Side-chain swaps in a minibinder against a winged helix-turn-helix domain-containing protein

The target is a winged helix-turn-helix domain-containing protein, possibly represented here by a single domain.

Target sequence: MNQKQTQCKQIVDYIRNKGCITSLEAYQNLKVTQLAARITDLEGRGFVFAKPRMKAGGRGKPVTHYSIVKNGAEV

Starting minibinder sequence: SLDVLHGMVYRRRIEKPGRTVEEFRLPSGESMELHIVRRNGEFTAVAFFVSASGRVRARRIPAERKSVEEIRDAALAAFREFVERQ

All structures are computed rather than measured, so every effect on binding should be read as a prediction.

In trial 1, binder variant S53I shows about the same predicted affinity as the starting design, which remains the reference, meaning the best design so far. Binder Ser53 lies in a loop and forms a main-chain hydrogen bond with the backbone of target Gly58. Ile53 keeps this bond, which needs no particular side chain, and that probably explains the tolerance.

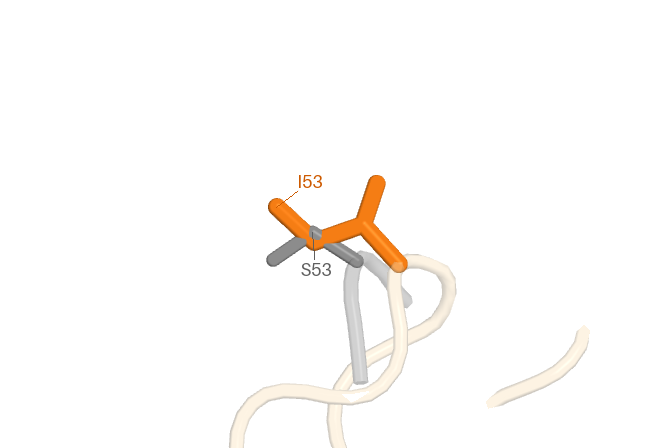
Close-up of S53I, with the old side chain gray and the new one orange; target residues, blue in close-ups, are here too distant to be drawn. In every panel, a dashed line is a polar contact in that particular model; the description keeps to bonds found in a majority of the models.

Versus the reference, E33A in trial 2 is predicted to bind worse. Glu33, on the binder's third strand, rests against target Met54, whereas the alanine variant cannot be placed reliably on the target. A methyl group may be too short to reach this part of the surface. The swap is dropped.

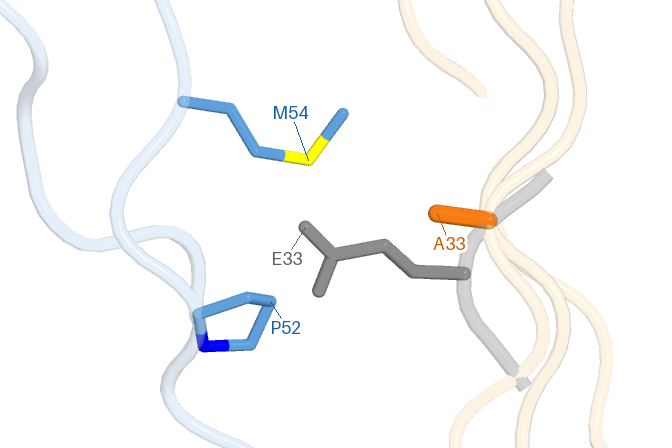
The E33A swap, shown with target Pro52 and Met54.

Judged against the reference, E33Q in trial 3 confers improved predicted binding. Gln33 only grazes target Pro52 and Met54, and binder Val50 loses its packing against Met54, so the contacts do not explain the gain. Taken with the alanine result, it suggests that the position benefits from the length of glutamate but does better without the charge. This variant becomes the reference.

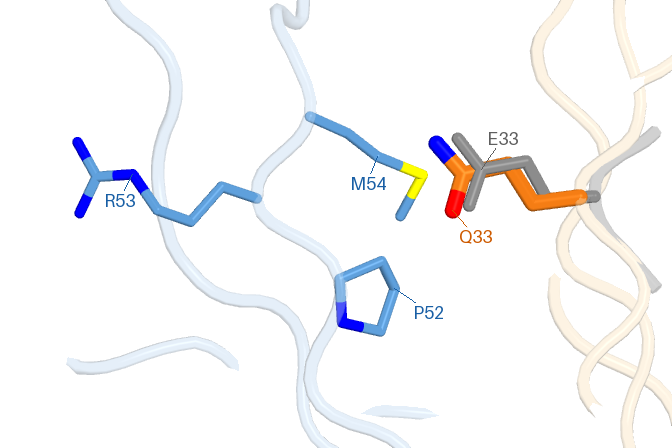
The E33Q swap, shown with target Pro52, Arg53 and Met54.

In trial 4, variant R60Q gives a gain in predicted affinity. Arg60, on the binder's fifth strand, hydrogen-bonds to the backbone of target Val69, and Gln60 bonds to the backbone of both Ile68 and Val69. An amide can donate and accept hydrogen bonds, which may suit exposed main chain better than arginine's donor-only group. R60Q joins E33Q in the reference.

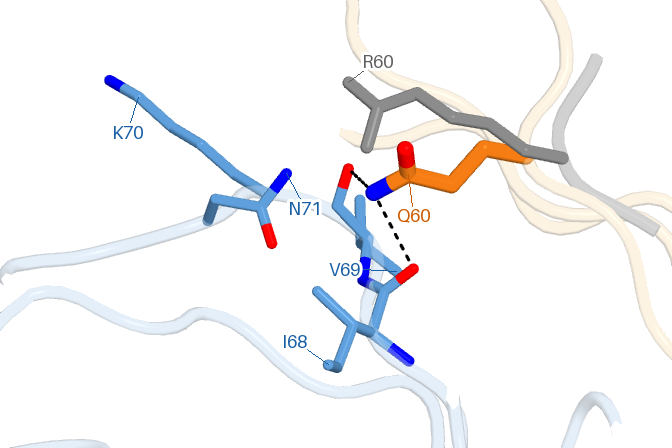
The R60Q swap beside target Ile68, Val69, Lys70 and Asn71.

Versus the reference, V56F in trial 5 is expected to bind far worse. Val56, on the binder's fifth strand, sits against target Met54 and His65. With phenylalanine there, no dependable bound arrangement emerges. The ring is plausibly too large for a space that valine already fills, and Val56 stays.

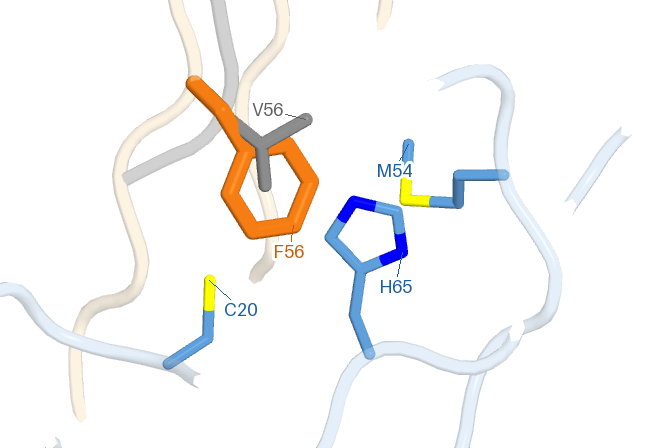
The V56F swap among target Cys20, Met54 and His65.

Judged against the reference, G54Y in trial 6 confers essentially no change in predicted binding. Binder Gly54, on the fifth strand, shares a backbone hydrogen bond with target Gly57. Tyr54 preserves it and adds packing against target Lys55, Gly57 and Gly58, but binder Gln60 loses its bond to target Val69. These effects may cancel, and the swap is not kept.

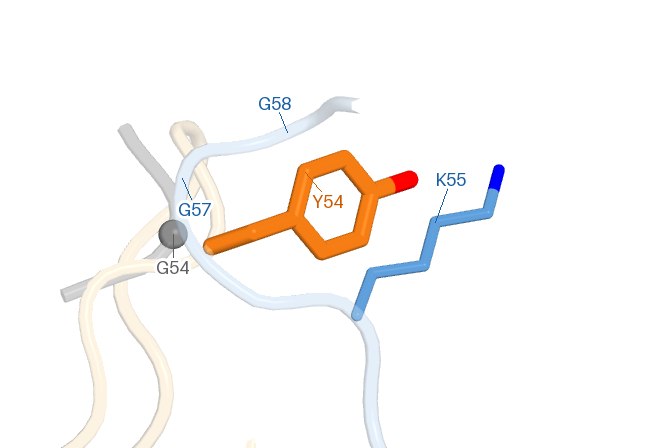
The G54Y swap with target Lys55, Gly57 and Gly58.

In trial 7, variant S53A is about level with the reference in predicted affinity. Binder Ser53 now only brushes target Gly57 and Gly58, and alanine does the same. As with isoleucine earlier, the side chain at this loop position appears to matter little. Serine is retained.

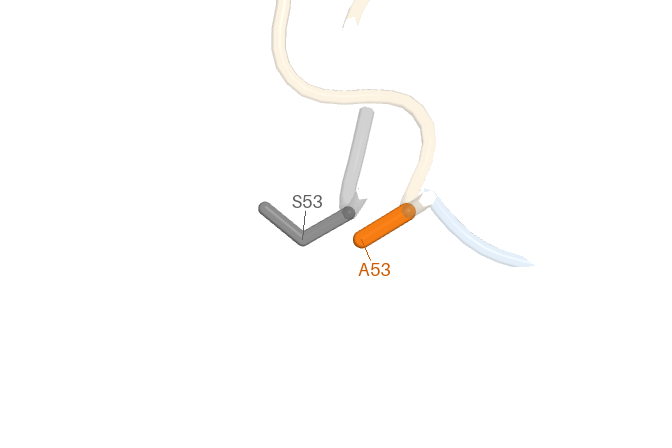
The S53A swap, with no target residue near enough to be drawn.

Versus the reference, F48V in trial 8 is predicted to bind far worse. Phe48, on the binder's fourth strand, lies across target Ala50, Pro52, Met54, His65 and Ser67. The valine variant has no trustworthy placement on the target. Valine is hydrophobic and suits a strand, but it presumably cannot span the patch that the ring covers. The swap is discarded.

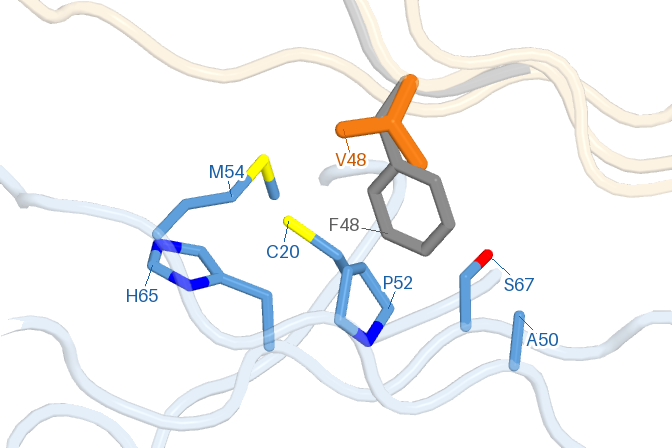
The F48V variant laid onto the earlier design's pose, with target Cys20, Ala50, Pro52, Met54, His65 and Ser67.

Judged against the reference, H35V together with F48Y in trial 9 confers greatly diminished predicted binding. His35, on the binder's third strand, leans on target Ala50 and Pro52, while Val35 makes no lasting contact. Tyr48 keeps the phenylalanine's partners and adds a hydrogen bond to target Ser67. Elsewhere, binder Arg19 and Gln60 lose their bonds to the backbone of target Phe49 and Ile68, respectively, and binder Val37 comes away from target Val69. The interface may have shifted, but neither swap can be blamed alone, and neither is kept.

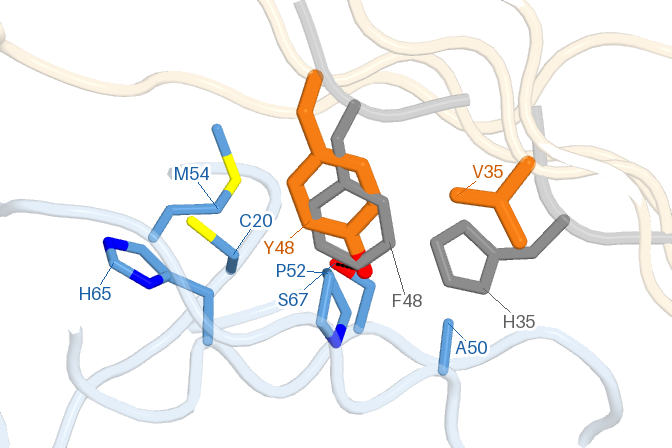
The H35V and F48Y swaps with target Cys20, Ala50, Pro52, Met54, His65 and Ser67.

In trial 10, variant Q60N shows a large loss of predicted affinity. Binder Gln60 reaches the backbone of target Ile68 and Val69, whereas the asparagine variant's position on the target is uncertain. Asparagine carries the same amide on a chain one methylene shorter, so reach is the likely problem. Gln60 stays.

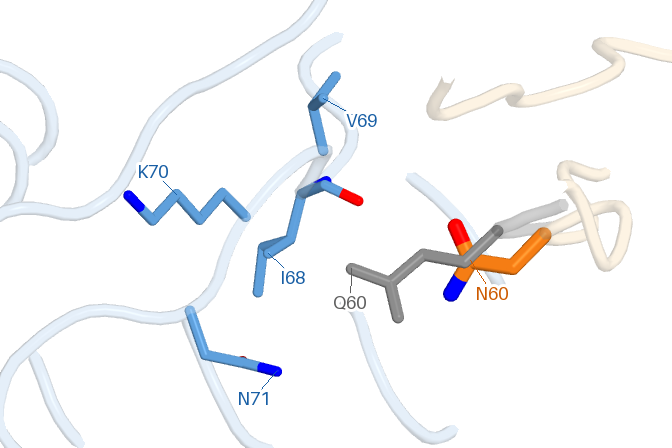
The Q60N swap beside target Ile68, Val69, Lys70 and Asn71.

Versus the reference, A58S in trial 11 is computed to bind far worse. Ala58, on the binder's fifth strand, fits against target Gly19. Ser58 keeps that contact and hydrogen-bonds to the Gly19 backbone and to target Ser67. However, binder Phe48 parts from target His65, and binder Gly54 loses its backbone bond with target Gly57. Accommodating a hydroxyl here seems to disturb the surrounding fit, and alanine is retained.

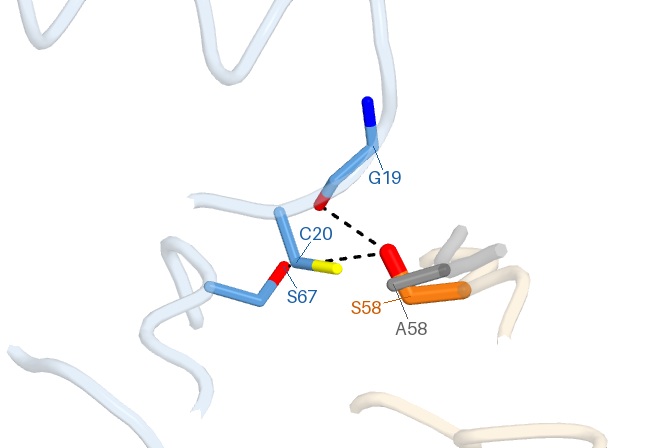
The A58S swap with target Gly19, Cys20 and Ser67.

Judged against the reference, F48H in trial 12 confers much weaker predicted binding. Binder His48 still meets target Pro52, Met54, His65 and Ser67 and forms a hydrogen bond to Ser67, but the contact with Ala50 is gone. Binder Val50 regains its packing against target Met54. The smaller, more polar ring is probably a poor match for this largely nonpolar patch, and the swap is set aside.

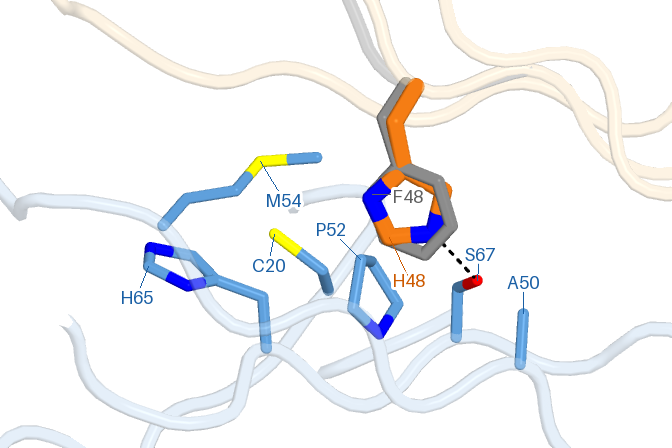
The F48H swap with target Cys20, Ala50, Pro52, Met54, His65 and Ser67.

In trial 13, the variant combining F43Y and T44S gives a large gain in predicted affinity. Both positions are on the binder's fourth strand. Neither Phe43 nor Tyr43 touches the target consistently, and Ser44 lies against target Val69 and Lys70 just as Thr44 does. The new contact is elsewhere, between binder Val37 and target Val48. The sheet may settle slightly differently, but the contacts offer little explanation for so large an effect, and neither swap is tested alone. Both enter the reference.

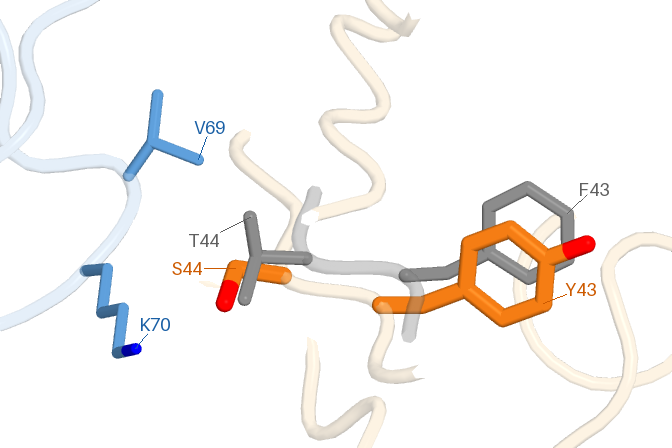
The F43Y and T44S swaps with target Val69 and Lys70.

Versus the new reference, S31R in trial 14 is predicted to bind about equally well. Ser31, on the binder's third strand, has no persistent contact with the target, and the longer arginine only skims target Met54. The position appears to be peripheral, and the reference is unchanged.

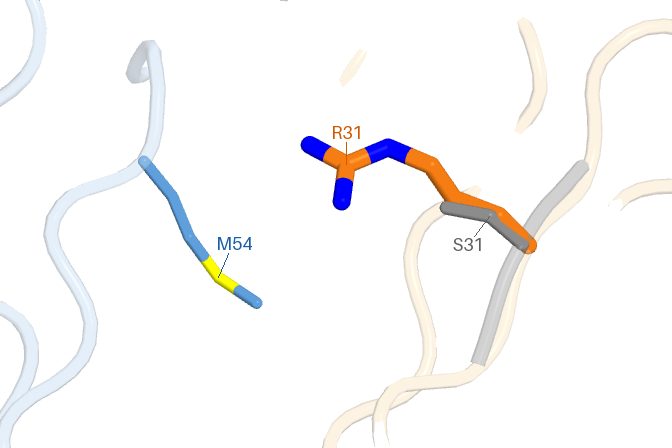
The S31R swap, shown with target Met54.

Judged against the reference, V56A with A58T in trial 15 confers sharply diminished predicted binding. In the reference, binder Val56 meets target Met54 and His65, and binder Ala58 meets target Gly19. The variant yields no reliable complex. Alanine may leave a gap at position 56 and threonine may crowd position 58, although their effects cannot be separated. Both swaps are dropped.

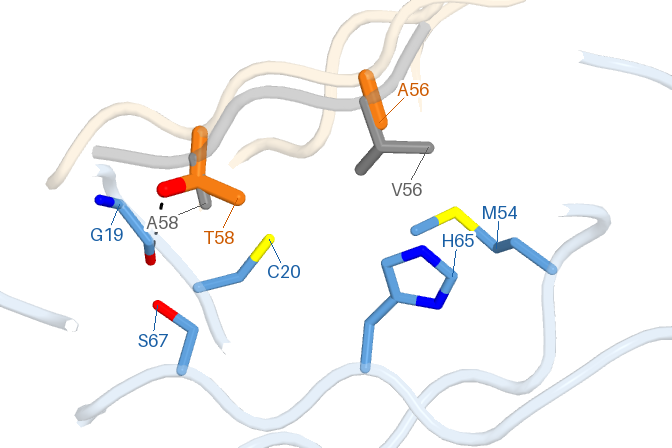
The V56A and A58T swaps with target Gly19, Cys20, Met54, His65 and Ser67.

In trial 16, the variant carrying A45W and Q60Y shows a large loss of predicted affinity. Ala45, on the binder's fourth strand, makes only glancing contact with target Val69, while binder Gln60 rests on target Ile68 and bonds to the backbone of Ile68 and Val69. How the variant would sit on the target is unresolved. Losing the amide, adding aromatic bulk or both could be responsible, and neither swap is carried forward.

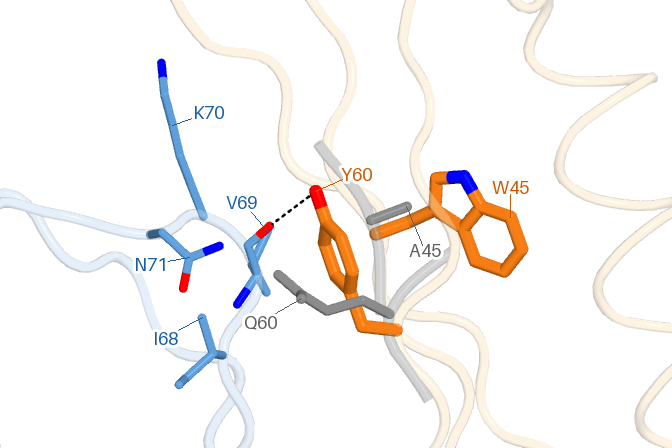
The A45W and Q60Y swaps beside target Ile68, Val69, Lys70 and Asn71.

Versus the reference, R39K in trial 17 is expected to bind about as well. Arg39, on the binder's third strand, lies against target Val48, whereas lysine keeps the positive charge but holds no stable contact. That packing therefore seems to contribute little. The reference keeps arginine.

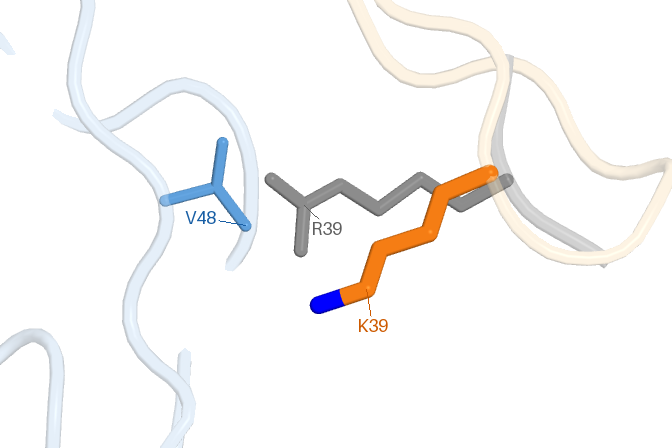
The R39K swap, shown with target Val48.

Judged against the reference, which now includes Tyr43 and Ser44, a repeat of F48H in trial 18 confers greatly diminished predicted binding. Binder His48 again hydrogen-bonds to target Ser67 and loses target Ala50 while keeping the other packing partners. The apparent preference for a larger, nonpolar ring holds in both backgrounds, and Phe48 stays.

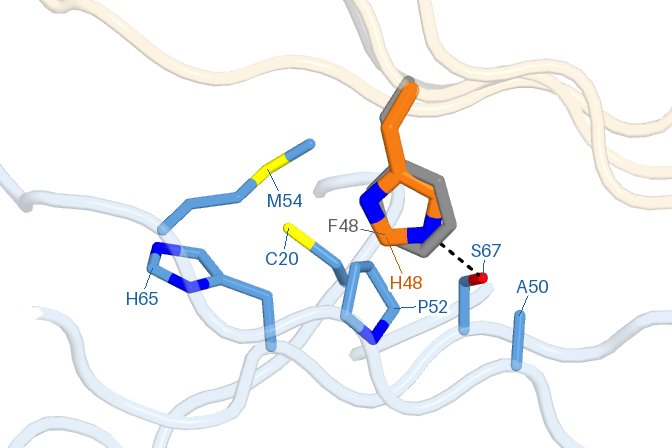
The F48H swap among target Cys20, Ala50, Pro52, Met54, His65 and Ser67.

In trial 19, variant A58N shows a large loss of predicted affinity. Binder Ala58 sets its methyl group against target Gly19, and the asparagine variant cannot be positioned with any certainty. Glycine lets a partner approach its backbone closely, so there is probably little room for a larger polar group, in line with the serine result. The swap is not adopted.

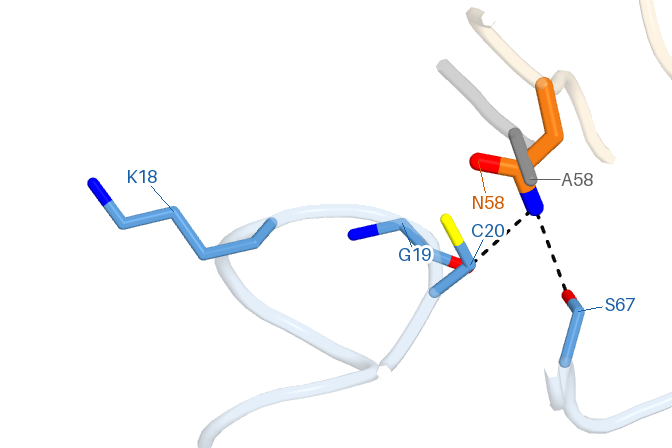
The A58N swap with target Lys18, Gly19, Cys20 and Ser67.

The best design overall is that of trial 13, which carries E33Q, F43Y, T44S and R60Q. It is predicted to bind far better than the starting design, and its interface is modelled with confidence.

Final minibinder sequence: SLDVLHGMVYRRRIEKPGRTVEEFRLPSGESMQLHIVRRNGEYSAVAFFVSASGRVRARQIPAERKSVEEIRDAALAAFREFVERQ

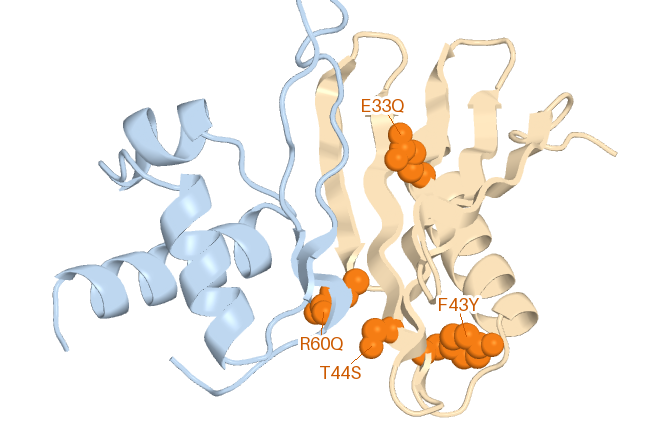
The whole final complex, with the target pale blue, the binder pale orange and the side chains that differ from the start as orange spheres.

For this target, the predictions favor a binder sheet with closely sized, mostly nonpolar side chains at its center. Binder position 48 does best with phenylalanine, spanning target Ala50, Pro52, Met54, His65 and Ser67. Position 56 suits a compact valine against target Met54 and His65, and position 58 an alanine against target Gly19. Around these, binder His35 covers target Ala50 and Pro52, while binder Val37, Ser44 and Val46 gather around target Val69, although none of these is tested singly.

The hydrogen bonds in the favored design go to the target's backbone, from binder Arg19 to Phe49, from binder Gly54 to Gly57, and from binder Gln60 to Ile68 and Val69. Position 60 appears to need an amide with the reach of glutamine. Glutamine is also preferred at binder position 33, and Tyr43 and Ser44 are favored as a pair. Binder positions 31, 39, 53 and 54 tolerate the swaps tried without benefit. The predictions argue against a smaller or more polar residue at 48, an aromatic ring at 56, larger polar groups at 58 and shorter side chains at 33 or 60. They also discourage trading existing contacts for a hydrogen bond to target Ser67, since every variant that gains one is predicted to bind far worse.